# Side-chain changes in a nanobody against a Brevundimonas nucleotidyltransferase domain

An aspartate on a β-strand marks this site, with two more aspartates on one side and hydrophobic side chains on the other. It belongs to the target, a polymerase beta nucleotidyltransferase domain-containing protein from Brevundimonas. The binder is a 126-residue nanobody, and numbering runs sequentially along each chain, without an antibody scheme. All structures and outcomes here are computed predictions, untested by experiment.

Target sequence: MRRAIALTRLRHLEPTLRGQGVDHLYLFGSVARDEARATSDVDVAFDVRPGASFDAFDQGRICLDLAEALGVSAVDFVERRTFSPRFAREVEPELLRVF

Starting nanobody: QVQLVESGGGSVQAGGSLRLSCAASGNISNIENMGWFRQAPGKEREGVAALNADGDTRYYADSVKGRFTVSLDNAKNTVYLQMNSLKPEDTALYYCAALAERPYETSSDYVYKFYWGQGTQVTVSA

Structure prediction before any mutation:
Amino acid sequence: MRRAIALTRLRHLEPTLRGQGVDHLYLFGSVARDEARATSDVDVAFDVRPGASFDAFDQGRICLDLAEALGVSAVDFVERRTFSPRFAREVEPELLRVF
Amino acid sequence: QVQLVESGGGSVQAGGSLRLSCAASGNISNIENMGWFRQAPGKEREGVAALNADGDTRYYADSVKGRFTVSLDNAKNTVYLQMNSLKPEDTALYYCAALAERPYETSSDYVYKFYWGQGTQVTVSA
């Protein structure tokens, strides 16, 4: 998937994702670098709204919903706070803020 | 990568029971959680039941508490969903899920990824 297409489609989902407790959304990985192949996963990072109830059920459901909405076989939907400090520093330059 | 294979779906009368199984294979040492999601026709996907890899903590949707039990057989890397007192509202496609660490590209760092089974149909007649 091309970077510009992924950003456009993900931005259209902002109201829905905010209603589900997502505060910020980021694109990273090969799609964010515009280096993705047709079979590449879409790597998406998120922040949870402070005080929201958000568990593994919410994460899994949204993961499937994103894959369907983007028309891809797989989405990596990863909470940014679970990044190791080293990983966070390595991906920071490629993080693209969706909202 | 993790492969998940479900079995045990089928048709049953209301009040009946079914047991779903989900066997995990592949790079299973990094599984953090396993569990079940479902989607009924015309409804949103919902989480049903899950447990952590240690088996210490189990989670249930409010609609299934007291009727469904999730369990893990570590020797077989298999999670089960025992579904008792089934209702027509439980009719859905049931998906097994695993949340596991995988290497990020060629990095020495990991990200958490969901892995999904193909789904197994459960139909509960009135």
């Amino acid at each position: 998937m091309r970077r510009a297409i992924a950003l456009t489609r993900l931005r259209h989902l902002e109201p829905t994702l905010r209603g589900q407790g997502v505060d910020h959304l980021y694109l990273f990985g090969s799609v964010a670098r515009d280096e993705a192949r047709a079979t590449s996963d879409v790597d998406v990072a998120f922040d949870v709204r402070p005080g929201a109830s958000f568990d593994a059920f919410d994460q899994g459901r949204i993961c499937l919903d994103l894959a369907e909405a983007l028309g891809v076989s797989a989405v990596d939907f990863v909470e940014r706070r679970t990044f190791s400090p080293r990983f966070a520093r390595e991906v920071e330059p490629e993080l693209l803020r969706v909202f | 990568q993790v492969q998940l294979v479900e079995s045990g779906g089928g048709s049953v009368q209301a009040g009946g029971s079914l047991r779903l199984s989900c066997a995990a294979s592949g790079n299973i040492s990094n599984i953090e959680n396993m569990g079940w999601f479902r989607q009924a026709p015309g409804k949103e996907r919902e989480g049903v039941a899950a447990l952590n890899a240690d088996g210490d903590t189990r989670y249930y949707a409010d609609s299934v508490k007291g009727r469904f039990t999730v369990s893990l057989d570590n020797a077989k890397n298999t999670v089960y969903l025992q579904m008792n007192s089934l209702k027509p509202e439980d009719t859905a496609l049931y998906y097994c899920a695993a949340l596991a660490e995988r290497p990020y590209e060629t990095s020495s760092d990991y990200v958490y990824k969901f892995y999904w089974g193909q789904g197994t149909q459960v139909t509960v007649s009135a």

Initially, the binder's CDR3 loop meets that aspartate, Asp76, along with target Asp41, Asp43, Phe28, Val78 and Phe87. The framework and CDR2 rest against the target helix carrying Phe57 and Leu64. Each variant is built on the best design so far, called the parent.

## Val111Phe

Consider Val111Phe, which is predicted to help binding. In CDR3, valine touches target Val78 and Phe87, while phenylalanine also reaches Phe28 and Phe83. Fuller coverage of this hydrophobic patch plausibly outweighs the contacts that binder Tyr104 loses. This becomes the parent.

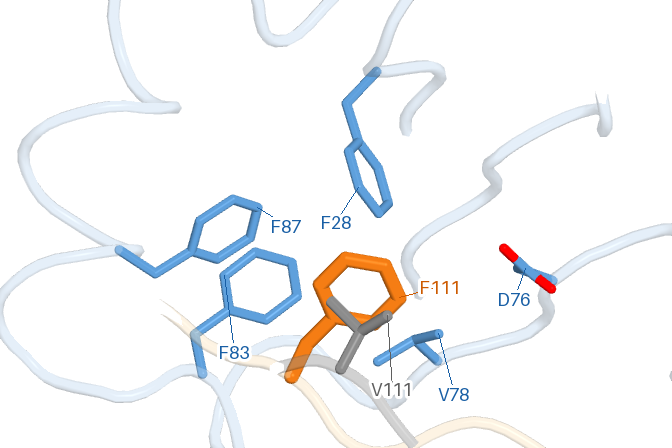
Val111Phe near target Phe28, Val78, Phe83 and Phe87, with the old side chain gray, the new one orange and target residues blue. Each close-up shows one of several predicted models, with close polar atoms joined by dashes; some don't hold up in repeat predictions, and the text doesn't count them.

## Arg102Lys + Thr106Leu + Tyr110Phe + Lys113Thr

Relative to the parent, this CDR3 variant is predicted to bind far better. Lys102 pairs with target Asp41 and Asp76, where arginine paired with Asp43 and Asp76. Thr113 replaces lysine's salt bridges with a hydrogen bond to target Asp76. Leu106 makes no lasting contact, and Phe110 loses the backbone bonds to target Ser84.

The aspartates may be better matched, though no single change can be credited. All four carry forward.

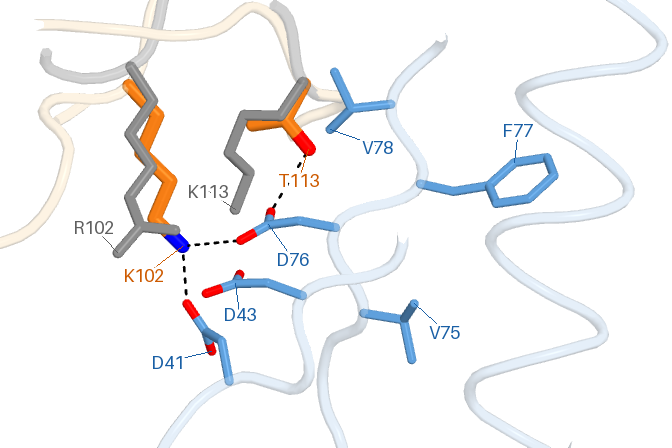
Arg102Lys and Lys113Thr beside target Asp41, Asp43 and Asp76.

## Phe111Ile

After Phe111Ile, the binder is expected to hold on about as tightly as the parent. Both side chains contact target Phe28, Asp76, Val78 and Phe87, suggesting that hydrophobic reach matters more here than aromaticity. Phe111 stays.

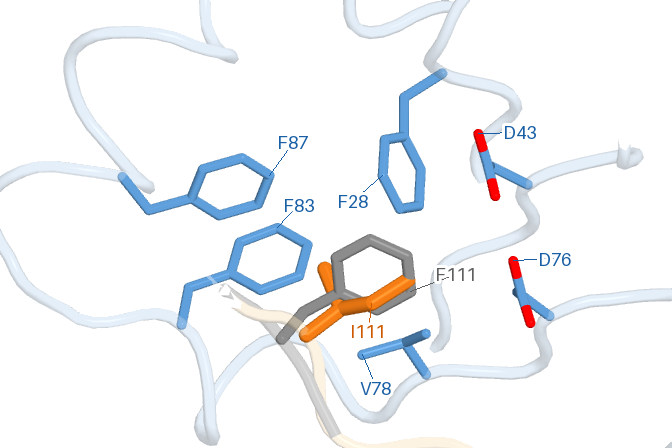
Phe111Ile among target Phe28, Asp76, Val78 and Phe87.

## Asn52Asp + Lys102Arg + Asp109Glu + Tyr112Asp

This variant's modelled engagement with the target fades. Arg102 keeps the salt bridges to target Asp41 and Asp76 but no longer lies snugly against Asp76. Glu109 reproduces aspartate's contacts, position 52 in CDR2 stays uninvolved, and position 112 still only grazes target Val78. The lost packing or the added negative charge could be responsible. The parent is retained.

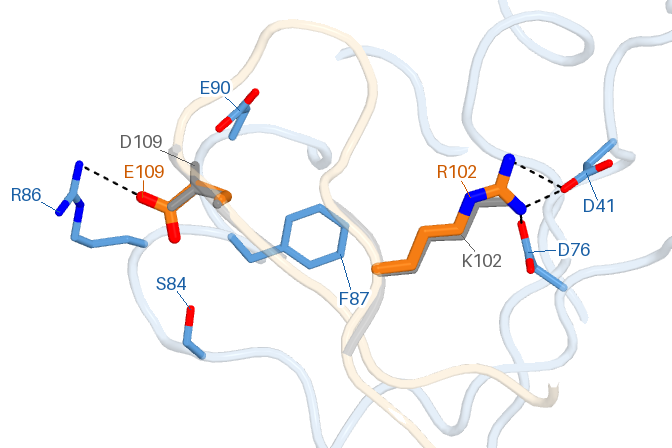
Asp109Glu and Lys102Arg with target Asp41, Asp76, Arg86 and Glu90.

## Tyr59Phe + Lys102Asn + Thr113Val + Phe114Tyr

Incorporating these changes is predicted to reduce affinity sharply, and no reliable binding arrangement emerges. In the parent, Tyr59 in CDR2 and Phe114 in CDR3 touch the target's Phe57 helix, while Lys102 and Thr113 bond to target Asp76. Losing both the charge and the hydroxyl there is a plausible cause, but it is not isolated. None is kept.

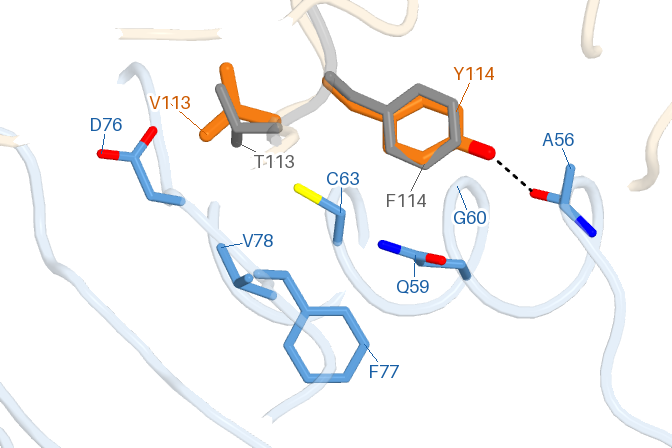
Phe114Tyr and Thr113Val with target Gln59, Gly60 and Asp76.

## Ala50Tyr + Lys102His + Glu105Tyr + Phe111Val

Next comes a combination that badly hurts predicted binding. His102 loses the salt bridges to target Asp41 and Asp76, and Val111 no longer reaches target Phe28 or Asp76. Tyr105 trades its pairing with target Arg33 for contacts with Phe87, Val91 and Glu94, while Tyr50 in CDR2 adds target Ala56. The gains apparently cannot cover the losses, and the parent stands.

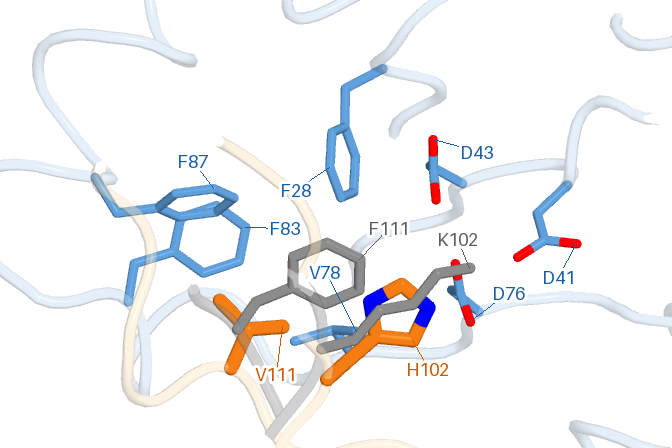
Phe111Val and Lys102His with target Phe28, Asp41, Asp76 and Phe87.

## Phe114Ala

Compared with the parent, Phe114Ala is expected to bind far worse. The ring lies against target Gln59 and Gly60, whereas alanine touches only Cys63. Glycine leaves an open patch on a helix, which a methyl group is probably too small to cover. Phe114 stays.

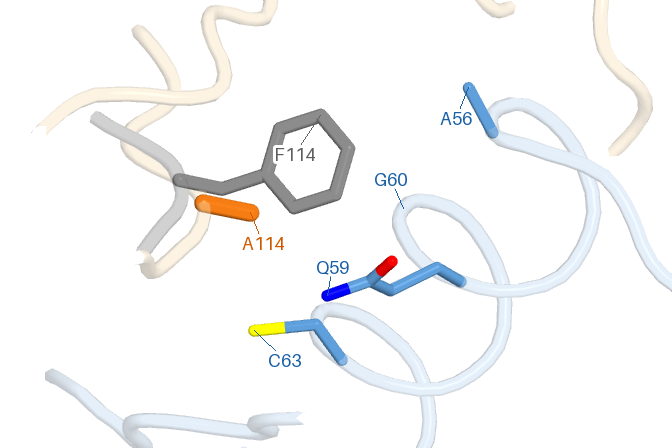
Phe114Ala opposite target Gln59, Gly60 and Cys63.

## Glu105Lys + Ser107Glu + Asp109Tyr + Tyr112Leu

After these CDR3 changes, the modelled grip is about as tight as the parent's. Lys105 now faces a like charge in target Arg33 but pairs with Glu90 and Glu94. Tyr109 gives up the salt bridge to target Arg86 and hydrogen-bonds to Glu90. Positions 107 and 112 remain peripheral. The trades may cancel, and none is adopted.

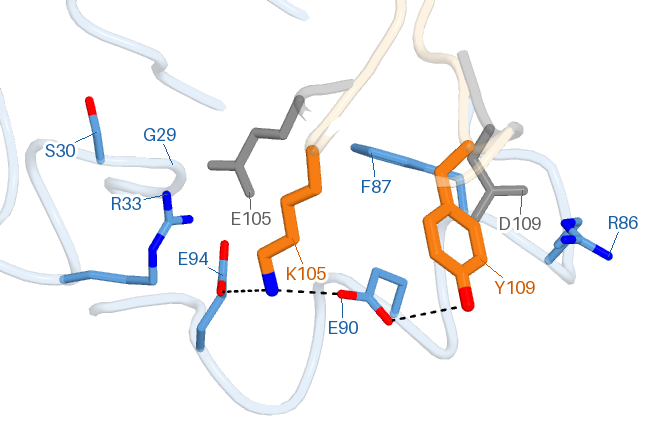
Asp109Tyr and Glu105Lys with target Arg33, Arg86, Glu90 and Glu94.

## Tyr104Phe

The Tyr104Phe variant's predicted engagement remains steady. This CDR3 ring loses its hydrogen bonds to target Arg33 and Glu94, but still rests on Phe28, Gly29, Phe87 and Glu90 and adds Val91. The hydroxyl therefore seems dispensable. The parent keeps Tyr104.

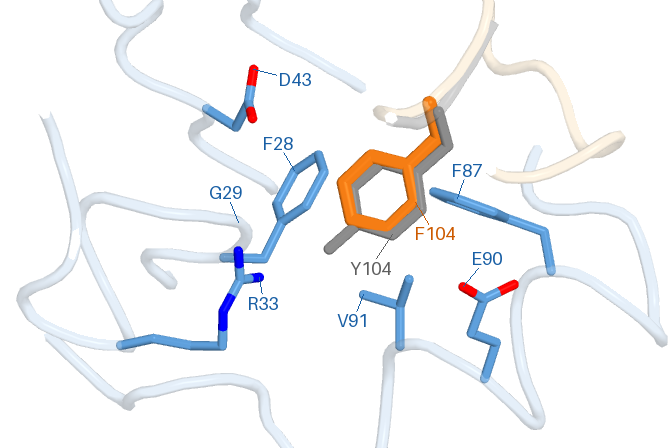
Tyr104Phe among target Phe28, Gly29, Arg33, Phe87 and Val91.

## Phe114His

Incorporating Phe114His is expected to reduce affinity. Histidine touches target Gln59 and Gly60 just as phenylalanine does, so the contacts alone do not explain the drop. A smaller, more polar ring may cover the helix less favorably. The change is dropped.

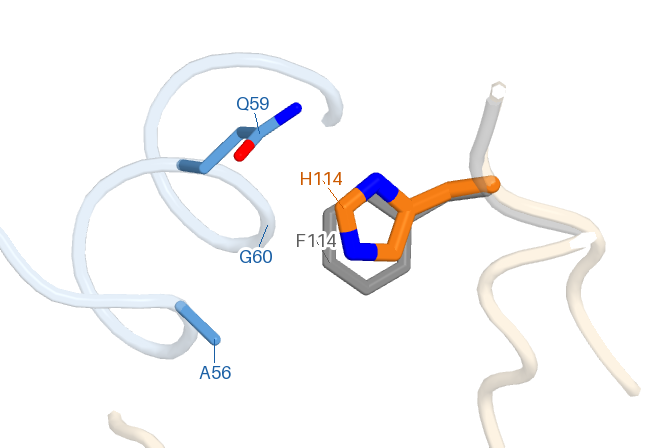
Phe114His beside target Ala56, Gln59 and Gly60.

## Tyr104Asn

Now take Tyr104Asn, which hurts computed binding. Of the ring's many target partners, asparagine retains only Phe87, and binder Asp109 also loses its salt bridge to target Arg86. Given that phenylalanine is tolerated, the ring looks like the useful part of Tyr104. The parent is unchanged.

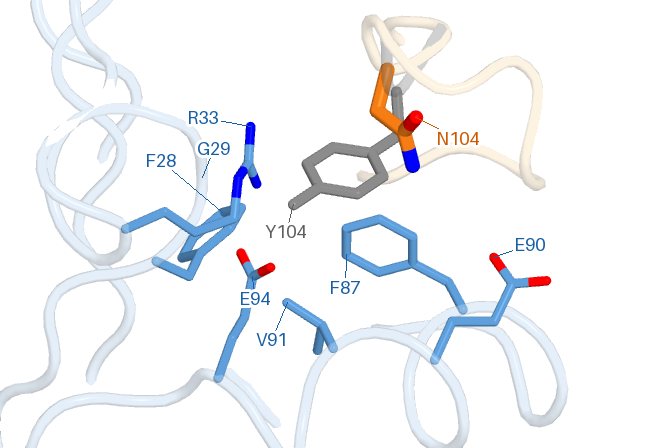
Tyr104Asn with target Phe28, Gly29, Phe87 and Glu90.

## Leu99Ile

Relative to the parent, Leu99Ile is predicted to bind better. Leucine, early in CDR3, has no stable target contact, and isoleucine merely brushes target Ala56. Elsewhere, binder Tyr104 gains a hydrogen bond to the backbone of target Gly29, and binder Tyr59 leaves target Phe57. Direct contact explains little, so the β-branched side chain may act by adjusting the loop. This becomes the parent.

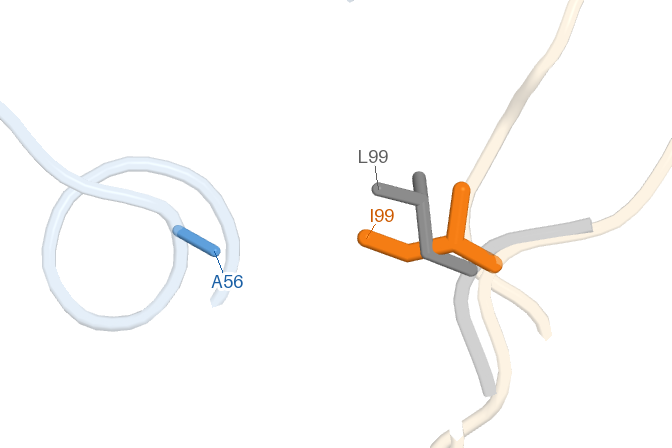
Leu99Ile near target Ala56.

## Lys102Val

After Lys102Val, the binder is predicted to hold on far more loosely. The salt bridges to target Asp41 and Asp76 vanish, and binder Tyr104 loses contact with target Gly29 and Glu90. Lysine appears both to satisfy the acidic cluster and to steady the nearby loop. It stays.

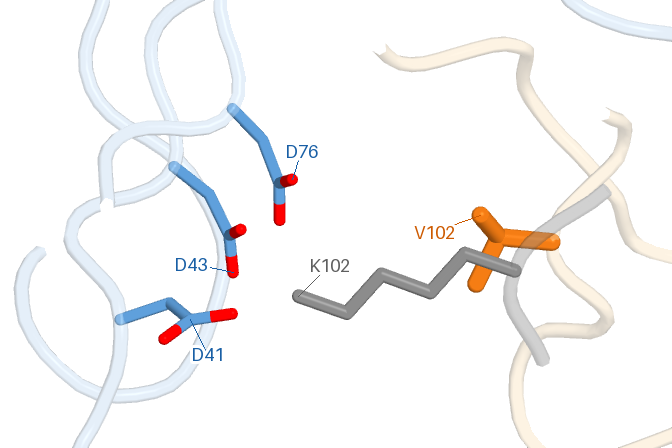
Lys102Val facing target Asp41, Asp43 and Asp76.

## Thr113Glu

The Thr113Glu variant's computed engagement fades steeply, leaving no trustworthy placement on the target. Threonine sits against target Asp76 and hydrogen-bonds to it. Glutamate would bring a longer, negatively charged side chain to that carboxylate, so repulsion is a likely cause. Thr113 is retained.

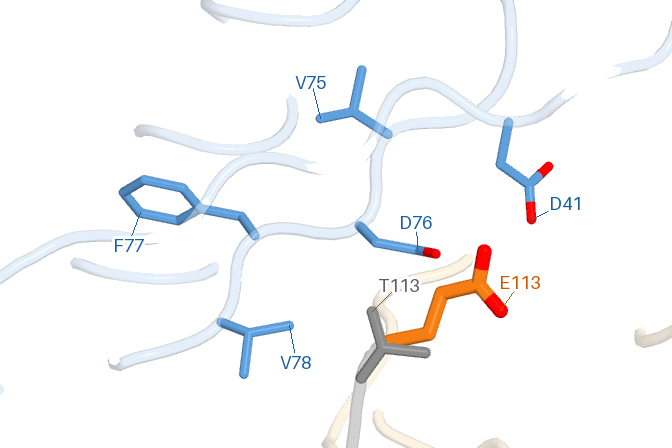
Thr113Glu with target Asp41, Asp76 and Val78.

## Glu105Asp

Incorporating Glu105Asp is not expected to alter affinity appreciably. The shorter acid still pairs with target Arg33 and no longer sits close to target Glu94, a relief that seems to matter little. The parent keeps Glu105.

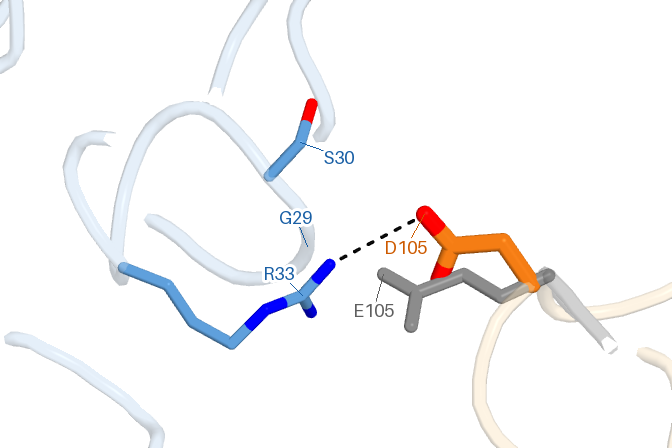
Glu105Asp beside target Gly29, Ser30 and Arg33.

## Tyr104Arg + Ser107Gly + Ser108Thr + Phe111Gly

This set of changes severely hurts predicted binding and yields no dependable complex. In the parent, Tyr104 and Phe111 both cover target Phe28 and Phe87, Ser108 bonds to target Arg86, and Ser107 skims target Glu90. Stripping both rings from the hydrophobic patch is the likeliest explanation, although the effects cannot be separated. None carries forward.

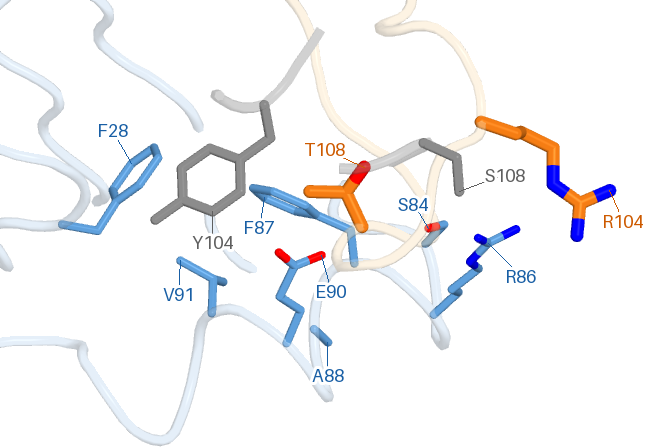
Tyr104Arg and Ser108Thr, laid onto the parent's pose, with target Phe28, Arg86, Phe87 and Glu90.

## Phe114Leu

Against the parent, Phe114Leu is modelled to bind far worse. Leucine keeps target Gln59 and picks up Cys63 but, like alanine, loses Gly60. Hydrophobicity alone seems insufficient, and the milder penalty for histidine suggests that a flat ring suits this surface. Phe114 remains.

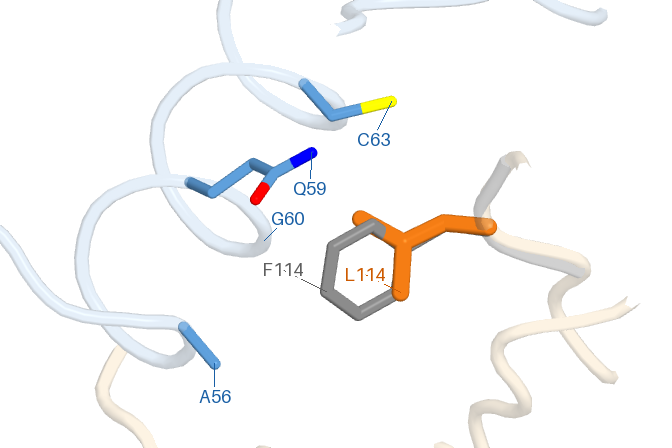
Phe114Leu opposite target Gln59, Gly60 and Cys63.

## Ser108Thr

After Ser108Thr, the predicted hold is about as tight as the parent's. Either hydroxyl at this CDR3 position hydrogen-bonds to target Arg86, and the extra methyl group appears to add nothing. Ser108 stays.

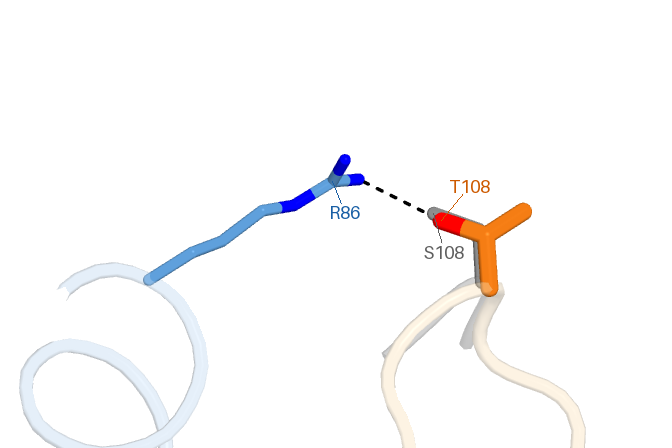
Ser108Thr next to target Arg86.

## Ser107Gly + Asp109Phe + Phe111Tyr + Phe114Trp

This variant's engagement is expected to weaken. Tyr111 adds hydrogen bonds to target Asp43 and Asp76, and Trp114 spreads onto target Ala56 and Cys63. However, Phe109 forfeits the salt bridge to target Arg86, and Gly107 has no persistent contact. Burying a hydroxyl, crowding the helix or loosening the loop might each carry a cost, but the contacts do not settle it. The parent stands.

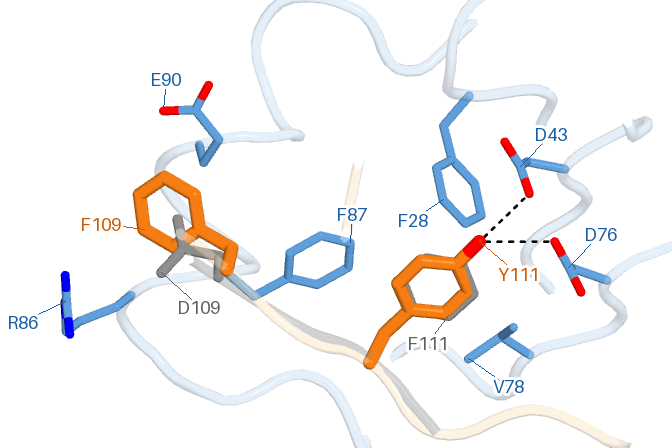
Phe111Tyr and Asp109Phe with target Asp43, Asp76, Arg86 and Phe87.

## The resulting design and what the target favors

The best design overall is Leu99Ile + Arg102Lys + Thr106Leu + Tyr110Phe + Val111Phe + Lys113Thr. It is predicted to bind far better than the starting nanobody, with a confidently modelled interface.

Final sequence: QVQLVESGGGSVQAGGSLRLSCAASGNISNIENMGWFRQAPGKEREGVAALNADGDTRYYADSVKGRFTVSLDNAKNTVYLQMNSLKPEDTALYYCAAIAEKPYELSSDFFYTFYWGQGTQVTVSA

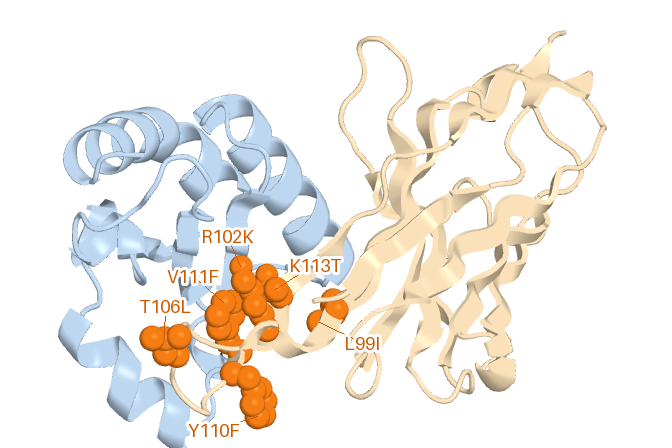
The whole final complex, with the target pale blue, the binder pale orange and side chains that differ from the start as orange spheres.

At the target's Asp41 and Asp76, the predictions favor a positive side chain at binder position 102, with lysine in the best design, alongside the small hydrogen-bond donor Thr113. Over target Phe28 and Phe87, they favor an aromatic ring at 104 and a hydrophobic residue larger than valine at 111, either phenylalanine or isoleucine. Against target Gln59 and Gly60 they prefer phenylalanine at 114, and isoleucine beats leucine at 99, perhaps indirectly.

Binder Phe37, Ala50 and Trp116 cover the target's Phe57 helix, and binder Arg45 pairs with target Asp65 and Glu68, though none is varied alone. Binder positions 105 and 108 accept conservative changes. The predictions argue against removing the charge at 102, placing an acid at 113, shrinking 104 or 111 to a small side chain, or exchanging the ring at 114 for an aliphatic or more polar one.